Minibinder design against a DapH/DapD/GlmU-related protein

The starting design is a 94-residue minibinder that pairs its strands with those of the target, a DapH/DapD/GlmU-related protein from Bacilli (possibly a single domain of it). Every structure and binding outcome here is computed, and none comes from measurement.

Target sequence: VLAGVIEPPSAQPVILEDDVLIGANAVVLEGVKIGQGSVVAAGAIVTKDVPPYSVAAGIPAKVIKLIDEKTKSKTEIMQELRQL

Starting design: SKKKYVLPPKDGLGGHIMNGEPIEIKLSPKSVLLIGDDGEAVIIEVKSKESMIKAAAEANKKIPLNPKDPKDYKKKSKELFDLTVEIAEKYAAQ

Modelled complex:
């Protein structure tokens, strides 16, 4: 911290782990970590960490399913979310 | 007061991160990261977590996207993005 002052509310970074897809119009709040391999649906408002290999959707976002790496690509997952 | 941040897009599905390691984006306590259609993102100041949720709900009510209609999604996505920012900034100015 260059100023030598740390704000009392947690001023935490957003952390986007590798292989994360965040759909258009999604919002991620400060201090949230999006876990490896996860998908955030378009328009979601992410207020809490998303665990790895999970699909989070809604306002506020909730984990709605888990990702099986062997059966689906990120493109397929996002297309399914848009059709629901 | 918007700060633009461009995430590395890989396959045209918004912000798809394929760097081989995590990306850390520093935000202030009253800021959020809003993701655009092509990996474009902005950092905007908000009044509170609750006001951001309210702004998003208001914008979605005015410009509802139909997830079962991809043409509607494409046409309205930018409009929804801009309106969400506008309402959130309006609340932050109060």
């Amino acid at each position: 911290v260059l100023a030598g002052v740390i704000e009392p509310p947690s001023a935490q970074p957003v952390i986007l782990e590798d292989d994360v897809l965040i759909g258009a119009n999604a919002v991620v709040l400060e201090g949230v970590k999006i876990g490896q391999g996860s998908v955030v649906a378009a328009g979601a408002i992410v207020t809490k960490d998303v665990p790895p290999y999970s699909v989070a959707a809604g306002i506020p976002a909730k984990v709605i399913k888990l990702i099986d790496e062997k059966t689906k690509s990120k493109t397929e997952i996002m297309q399914e979310l848009r059709q629901l | 007061s918007k700060k633009k941040y461009v995430l590395p897009p890989k396959d045209g599905l918004g912000g798809h991160i394929m760097n081989g390691e995590p990306i850390e984006i520093k935000l202030s306590p009253k800021s959020v990261l809003l993701i655009g259609d092509d990996g474009e993102a902005v950092i905007i100041e908000v009044k509170s977590k609750e006001s951001m949720i309210k702004a998003a709900a208001e914008a979605n009510k005015k410009i509802p996207l139909n997830p079962k209609d991809p043409k509607d999604y494409k046409k309205k996505s930018k409009e929804l993005f801009d309106l969400t920012v506008e309402i959130a900034e309006k609340y932050a100015a109060q």

Binder G15, I17, I23, I25, L33 and I35 form backbone hydrogen bonds along the target from V14 to V28. The binder's first helix rests against target V27, L29, I45 and T47, while S77 and F81 of its second helix hydrogen-bond to target N25. A script picks the replacements, always applying them to the best design so far.

Trial 1 combines L7->W, K26->F, I35->S and P67->Y. Against the starting design, predicted binding is equivalent. Binder W7 reaches target L16 and I22, F26 meets target P13, and Y67 lies against target A42 instead of R82 and L84. Binder S35 keeps its strand pairing but trades hydrophobic contact with target I22 and A26 for hydrogen bonds to the backbone of target G23, N25 and A26. Gains and losses may cancel, and nothing is carried forward.

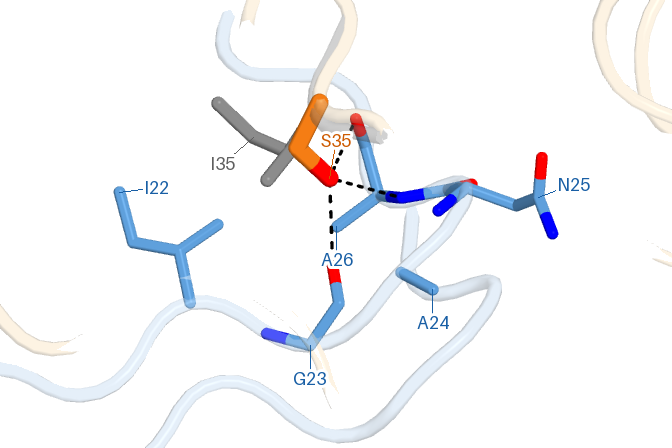
I35->S near target I22, G23, N25 and A26, with the old side chain gray, the new one orange and target residues blue. In every panel, a dashed line is a polar contact in that particular model; the text counts only contacts that most of the models share.

Trial 2 makes L65->V. Binding is predicted to be unchanged. Neither side chain holds a consistent contact with the target from this binder loop, which probably explains why shortening it matters little. L65 stays.

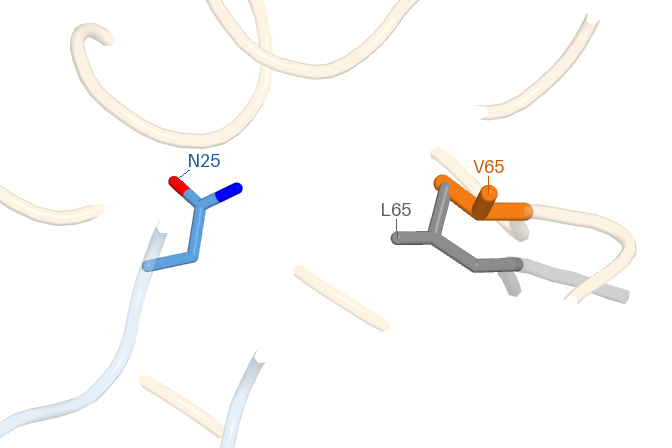
L65->V with target N25.

Trial 3 makes I23->V, and the binder is expected to hold the target as before. This strand residue bonds to target L16 through its backbone, and valine, also β-branched and well suited to strands, preserves that pairing. I23 stays.

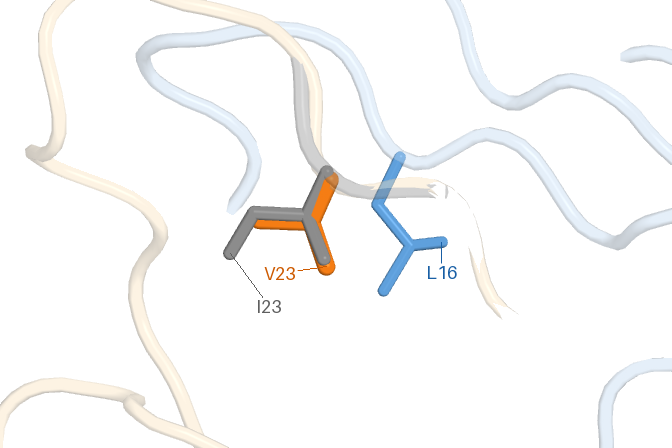
I23->V with target L16.

Trial 4, L34->Q, gives a predicted loss of affinity. Both side chains lie against target N25 and V27 from a binder strand, so the contacts alone do not explain it. A polar amide may be a poorer neighbour for valine, and costlier to shield from water, than leucine. L34 stays.

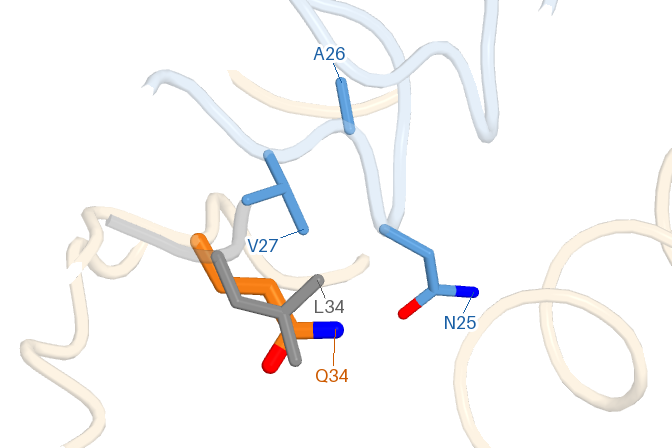
L34->Q beside target N25, A26 and V27.

Trial 5 tests I17->S, and its computed binding matches the best design so far. Serine gives up the hydrophobic contact with target L16 but maintains the backbone bonds to target D19 and V20. The main chain seems to do most of the work at this strand position. I17 stays.

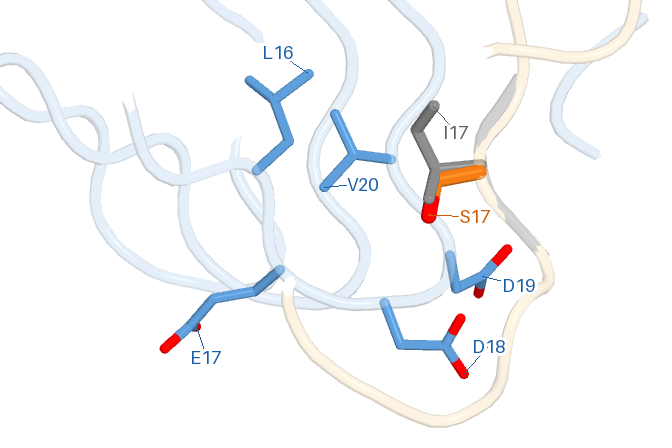
I17->S along target L16 to V20.

Trial 6 makes M52->Q. Modelled binding is unchanged. Methionine in the binder's first helix rests on target V27, whereas glutamine only grazes it, so that contact appears to contribute little. M52 stays.

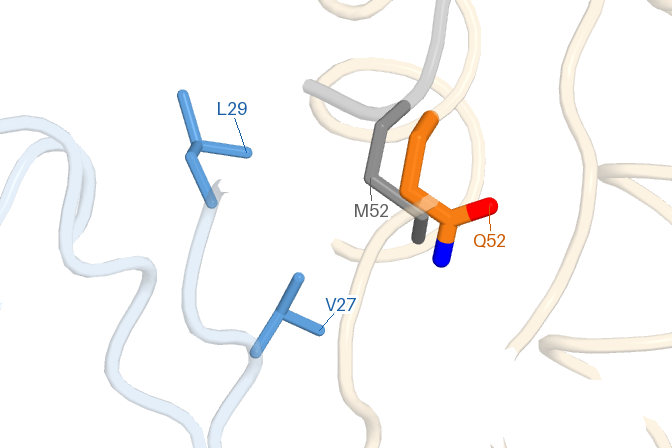
M52->Q near target V27 and L29.

Trial 7 makes G15->A, and the binder is predicted to hold the target more tightly. The backbone pairing with target I22 is the same, and no new contact accounts for the gain. Alanine is less flexible than glycine and may steady this binder strand in its bound shape. The variant becomes the best design so far.

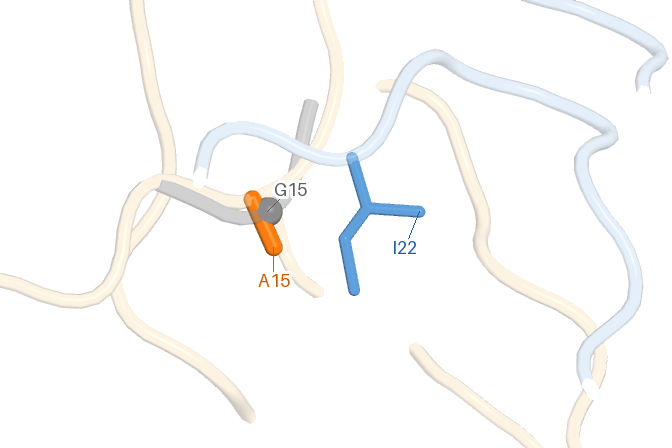
G15->A with target I22.

Trial 8 combines G14->L, S28->Y, L34->F and L65->A, for a large predicted loss of affinity. Binder G14 sits close to target I22, G23 and A24, while leucine there meets target L21 and M78. Meanwhile binder K10 loses target L21, and binder L13 loses target T75 and M78, suggesting that the added bulk displaces its neighbours. Binder F34 still meets target N25, and positions 28 and 65 remain peripheral. The cause is not isolated, and all four are dropped.

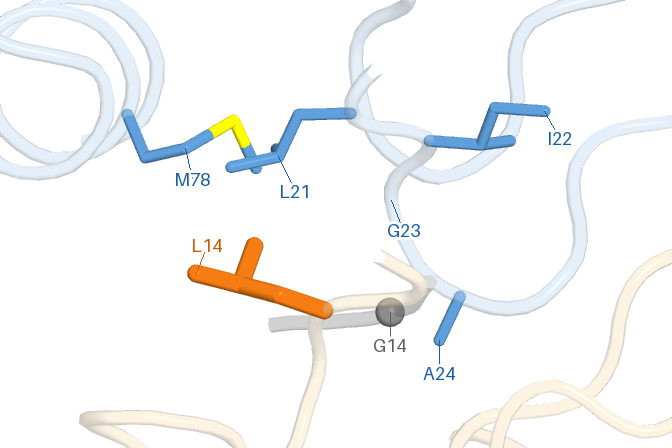
G14->L among target L21, I22, G23, A24 and M78.

Trial 9 combines E21->S, L33->E, I35->K and P67->A. Predicted binding is far worse than for the best design so far. The binder shifts on the target, and its positions 33 and 35 lose their backbone bonds to target V28, N25 and A26. Charged side chains in this hydrophobic strand are a plausible cause, though binder S21 also drifts from target D18 and A67 moves from target R82 to A57. None is kept.

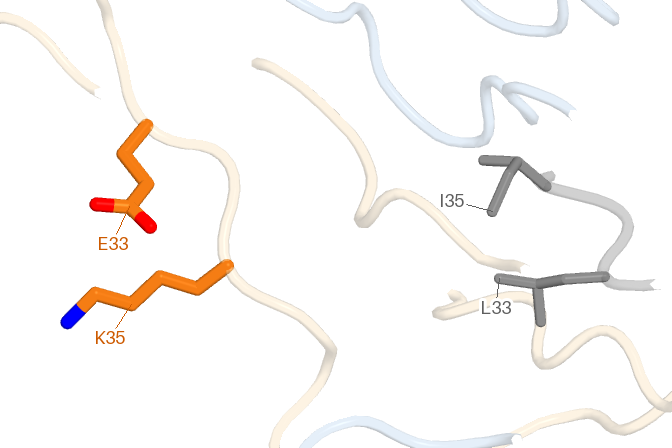
I35->K and L33->E, with the old binder laid onto the new pose and no target residue near enough to draw.

Trial 10 makes P67->I. Binding is computed to be unchanged. Proline in this binder loop touches target R82, while isoleucine finds no lasting partner, so the contact looks dispensable. P67 stays.

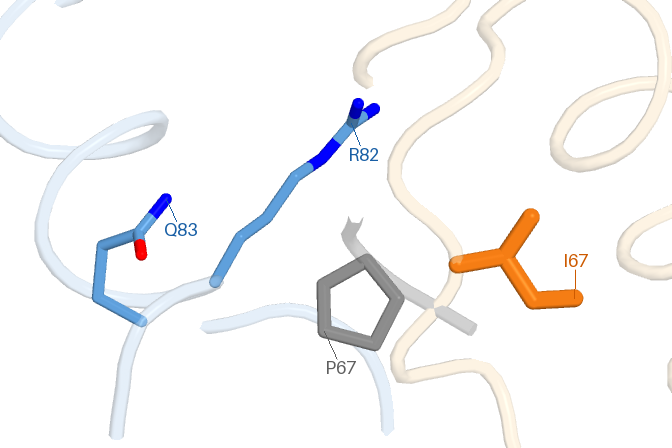
P67->I near target R82 and Q83.

Trial 11 combines E21->Q, K26->R, I35->L and K49->P, and the binder is expected to hold the target more loosely. Binder L35 preserves the contact with target I22 and the strand pairing, and positions 21 and 26 only skim the target. Binder P49 keeps target L29 but loses T47. Proline may disturb the first helix, or leucine may suit the strand less than isoleucine, but the trial cannot separate these effects. The set is dropped.

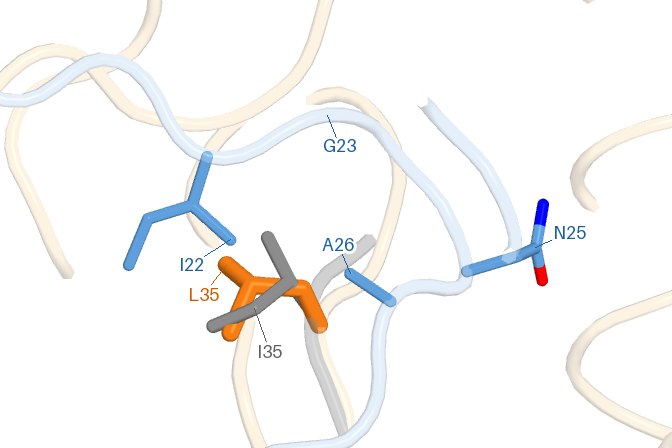
I35->L beside target I22, G23, N25 and A26.

Trial 12, L27->M, gives a predicted gain in affinity. Leucine in this binder loop lies against target V14 and E30. Methionine keeps both and adds target P13, although a backbone bond to target Q12 disappears. Its longer, unbranched chain probably fits this largely nonpolar patch better. M27 joins A15 in the best design so far.

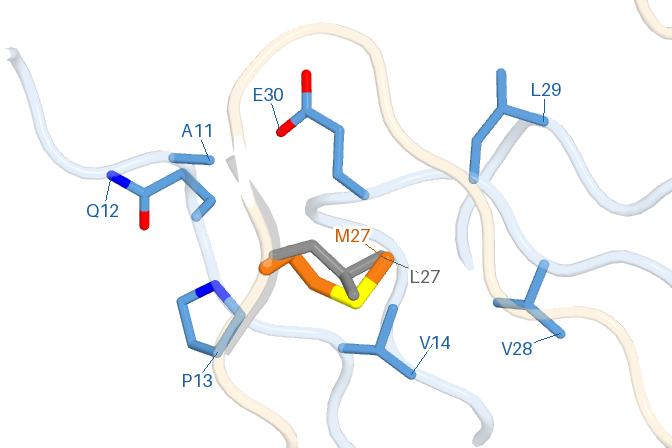
L27->M among target Q12, P13, V14 and E30.

Trial 13 combines G14->L, H16->Y, L34->S and Y73->L. Its computed binding is far worse. Binder L14 meets target L21 and G23, and binder K10 and L13 lose the same contacts as in trial 8. Binder Y16 keeps the hydrogen bond to target D19 but loses target K74. Binder S34 trades contact with target N25 for a bond to the target A26 backbone, and L73 gives up tyrosine's hydrogen bond to target R82. Several losses could contribute, and nothing is kept.

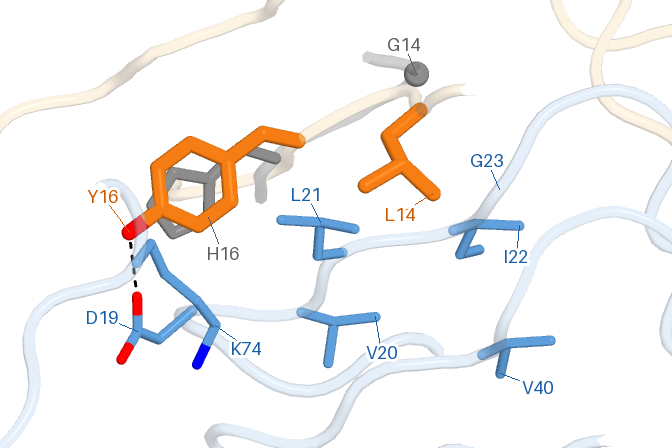
H16->Y and G14->L near target D19, V20, L21, G23 and K74.

Trial 14 makes K26->E. Predicted binding is unchanged. Neither residue engages the target consistently, so reversing the charge in this binder loop seems to have little to act on. K26 stays.

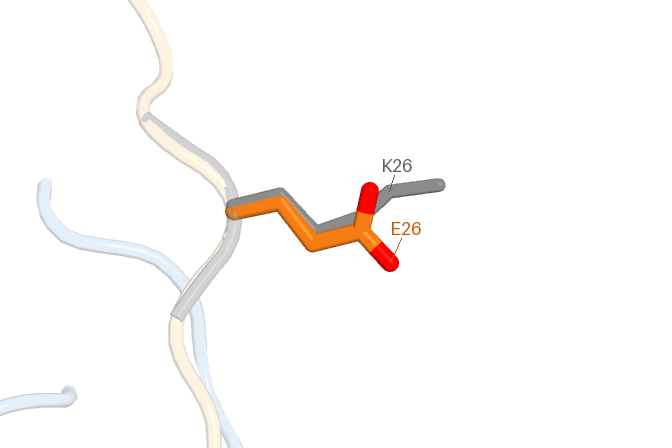
K26->E, with no target residue near enough to draw.

Trial 15 combines L7->I, I17->V, N60->D and L65->R, and the binder is modelled to hold the target more loosely. Binder V17 retains its pairing and adds contact with target V20, while the other three positions stay at or beyond the edge of the interface. Elsewhere, binder S77 loses a hydrogen bond to target N25, and binder H16 and P29 lose target K74 and A11. The effect may be indirect, as the replaced residues' own contacts do not explain it. The set is dropped.

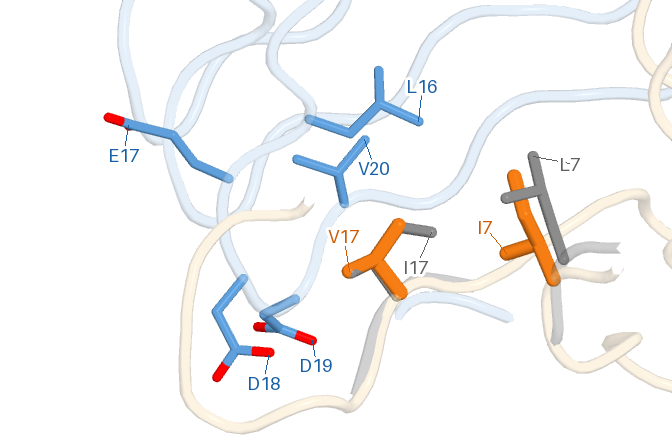
I17->V and L7->I near target L16 to V20.

Trial 16 combines L13->Q, G14->L, G20->Y and M52->L, for a large predicted loss of affinity. Binder Q13 loses leucine's backbone bond to target A24 and its close fit against the target helix at T75 and M78. Binder Y20 loses the backbone bond to target D18, perhaps because that loop needs glycine's flexibility, and L52 leaves target V27. Binder L14 only brushes target M78 and R82. It has now appeared in three large predicted losses, though never alone. None is kept.

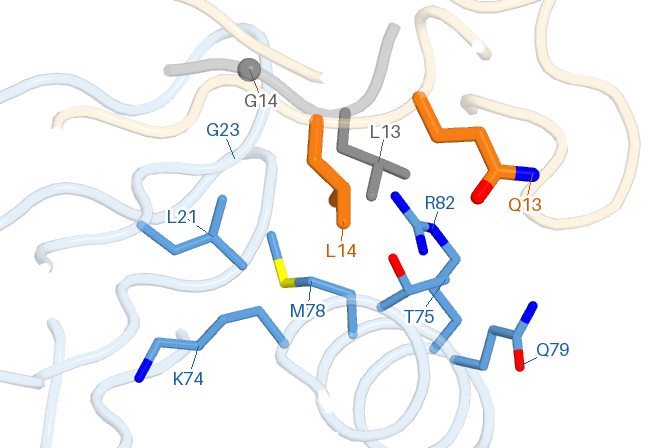
L13->Q and G14->L near target L21, G23, T75, M78 and R82.

Trial 17 combines M27->K, V32->F, L33->I and S77->N. Predicted binding falls far below the best design so far. Binder K27 leaves target P13, V14 and E30, consistent with a charged tip fitting that patch poorly. Binder F32 loses target V27, I33 loses its pairing with target V28, and N77 no longer hydrogen-bonds to target N25. With so many anchors disturbed, no one replacement can be blamed, and all are dropped.

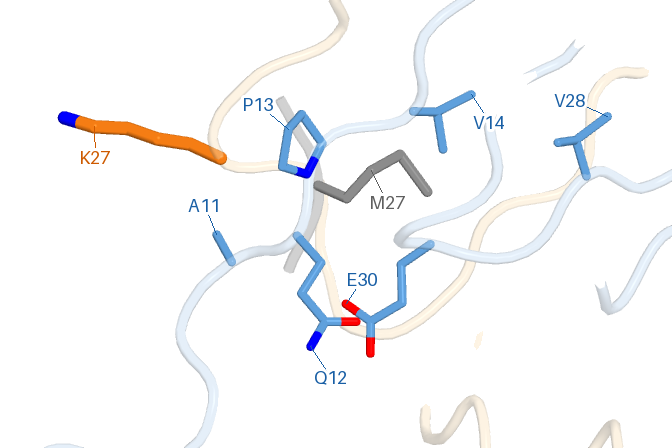
M27->K near target A11, P13, V14 and E30.

Trial 18 makes E21->Q. Binding is expected to be unchanged. Both side chains only skim target D18 from a binder loop, so removing the negative charge appears to relieve little repulsion. This also makes the replacement an unlikely cause of the loss in trial 11. E21 stays.

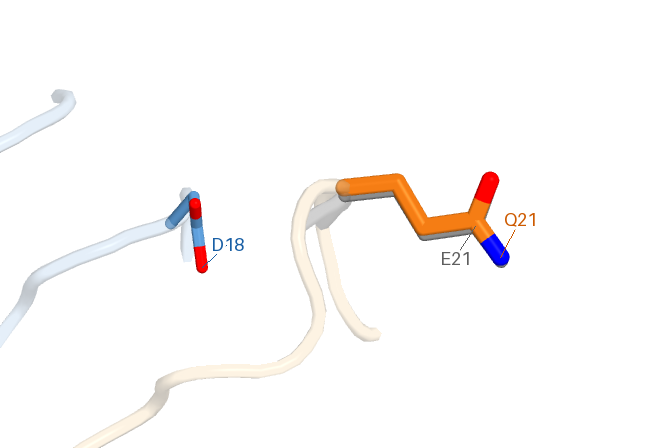
E21->Q with target D18.

Trial 19 combines M18->P, N19->K, K30->H and N60->R, and the binder is predicted to hold the target more tightly. From the first helix, binder R60 reaches target G43 and hydrogen-bonds to its backbone, where asparagine had no regular partner. Binder K19 trades a backbone bond to target D18 for contact with target D19, placing a positive charge by an acidic stretch. Binder P18 and H30 remain marginal, while binder I17 gains target D18 and V20 and binder I53 gains target I45. No replacement can be credited alone, and all four are kept.

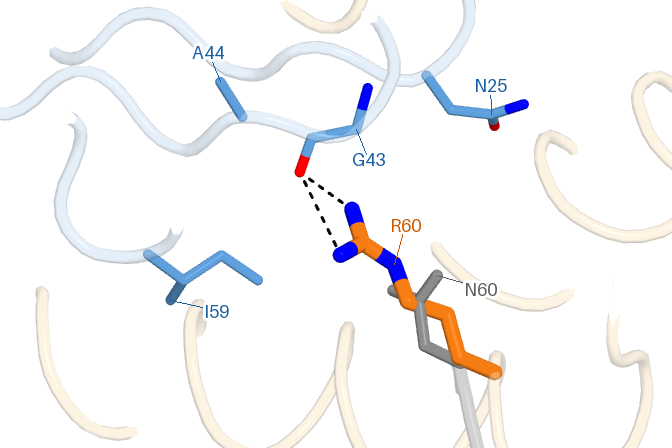
N60->R near target N25, G43, A44 and I59.

The best design overall carries G15->A, M18->P, N19->K, L27->M, K30->H and N60->R. Its predicted binding is far better than that of the starting design, and its interface is modelled with confidence.

Final design: SKKKYVLPPKDGLGAHIPKGEPIEIKMSPHSVLLIGDDGEAVIIEVKSKESMIKAAAEARKKIPLNPKDPKDYKKKSKELFDLTVEIAEKYAAQ

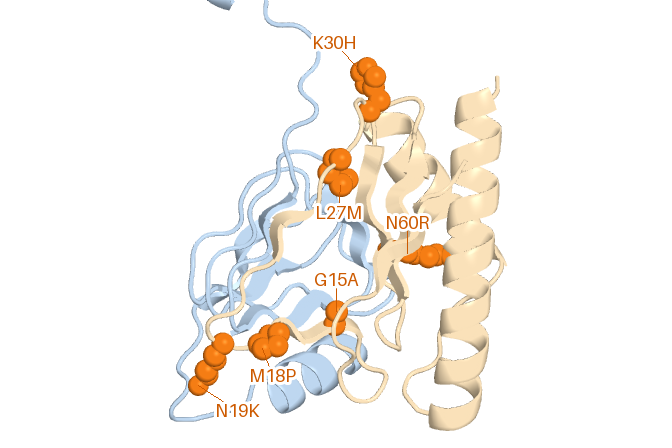
The whole final complex, with the target pale blue, the binder pale orange and side chains that differ from the start as orange spheres.

The predictions favor a binder that preserves backbone pairing with the target's strands, through binder positions 15, 17, 23, 25, 33 and 35. Some side chains there can vary, as 17 accepts serine and 23 accepts valine. The individually supported preferences are alanine over glycine at binder 15, methionine over leucine at 27 against target P13 and V14, and leucine over glutamine at 34 beside target N25 and V27.

Evidence from combined replacements is less certain. It favors keeping binder L13 against the target helix, glycine at 14 and 20, V32 against target V27 and L29, and the hydrogen bonds from binder S77 to target N25 and from binder Y73 to target R82. It also supports a set that includes binder K19 near target D19 and R60 reaching target G43. The predictions argue against bulk at binder 14, charge at 27, 33 or 35, and proline at 49, while the single replacements tried at 21, 26, 52, 65 and 67 make little difference.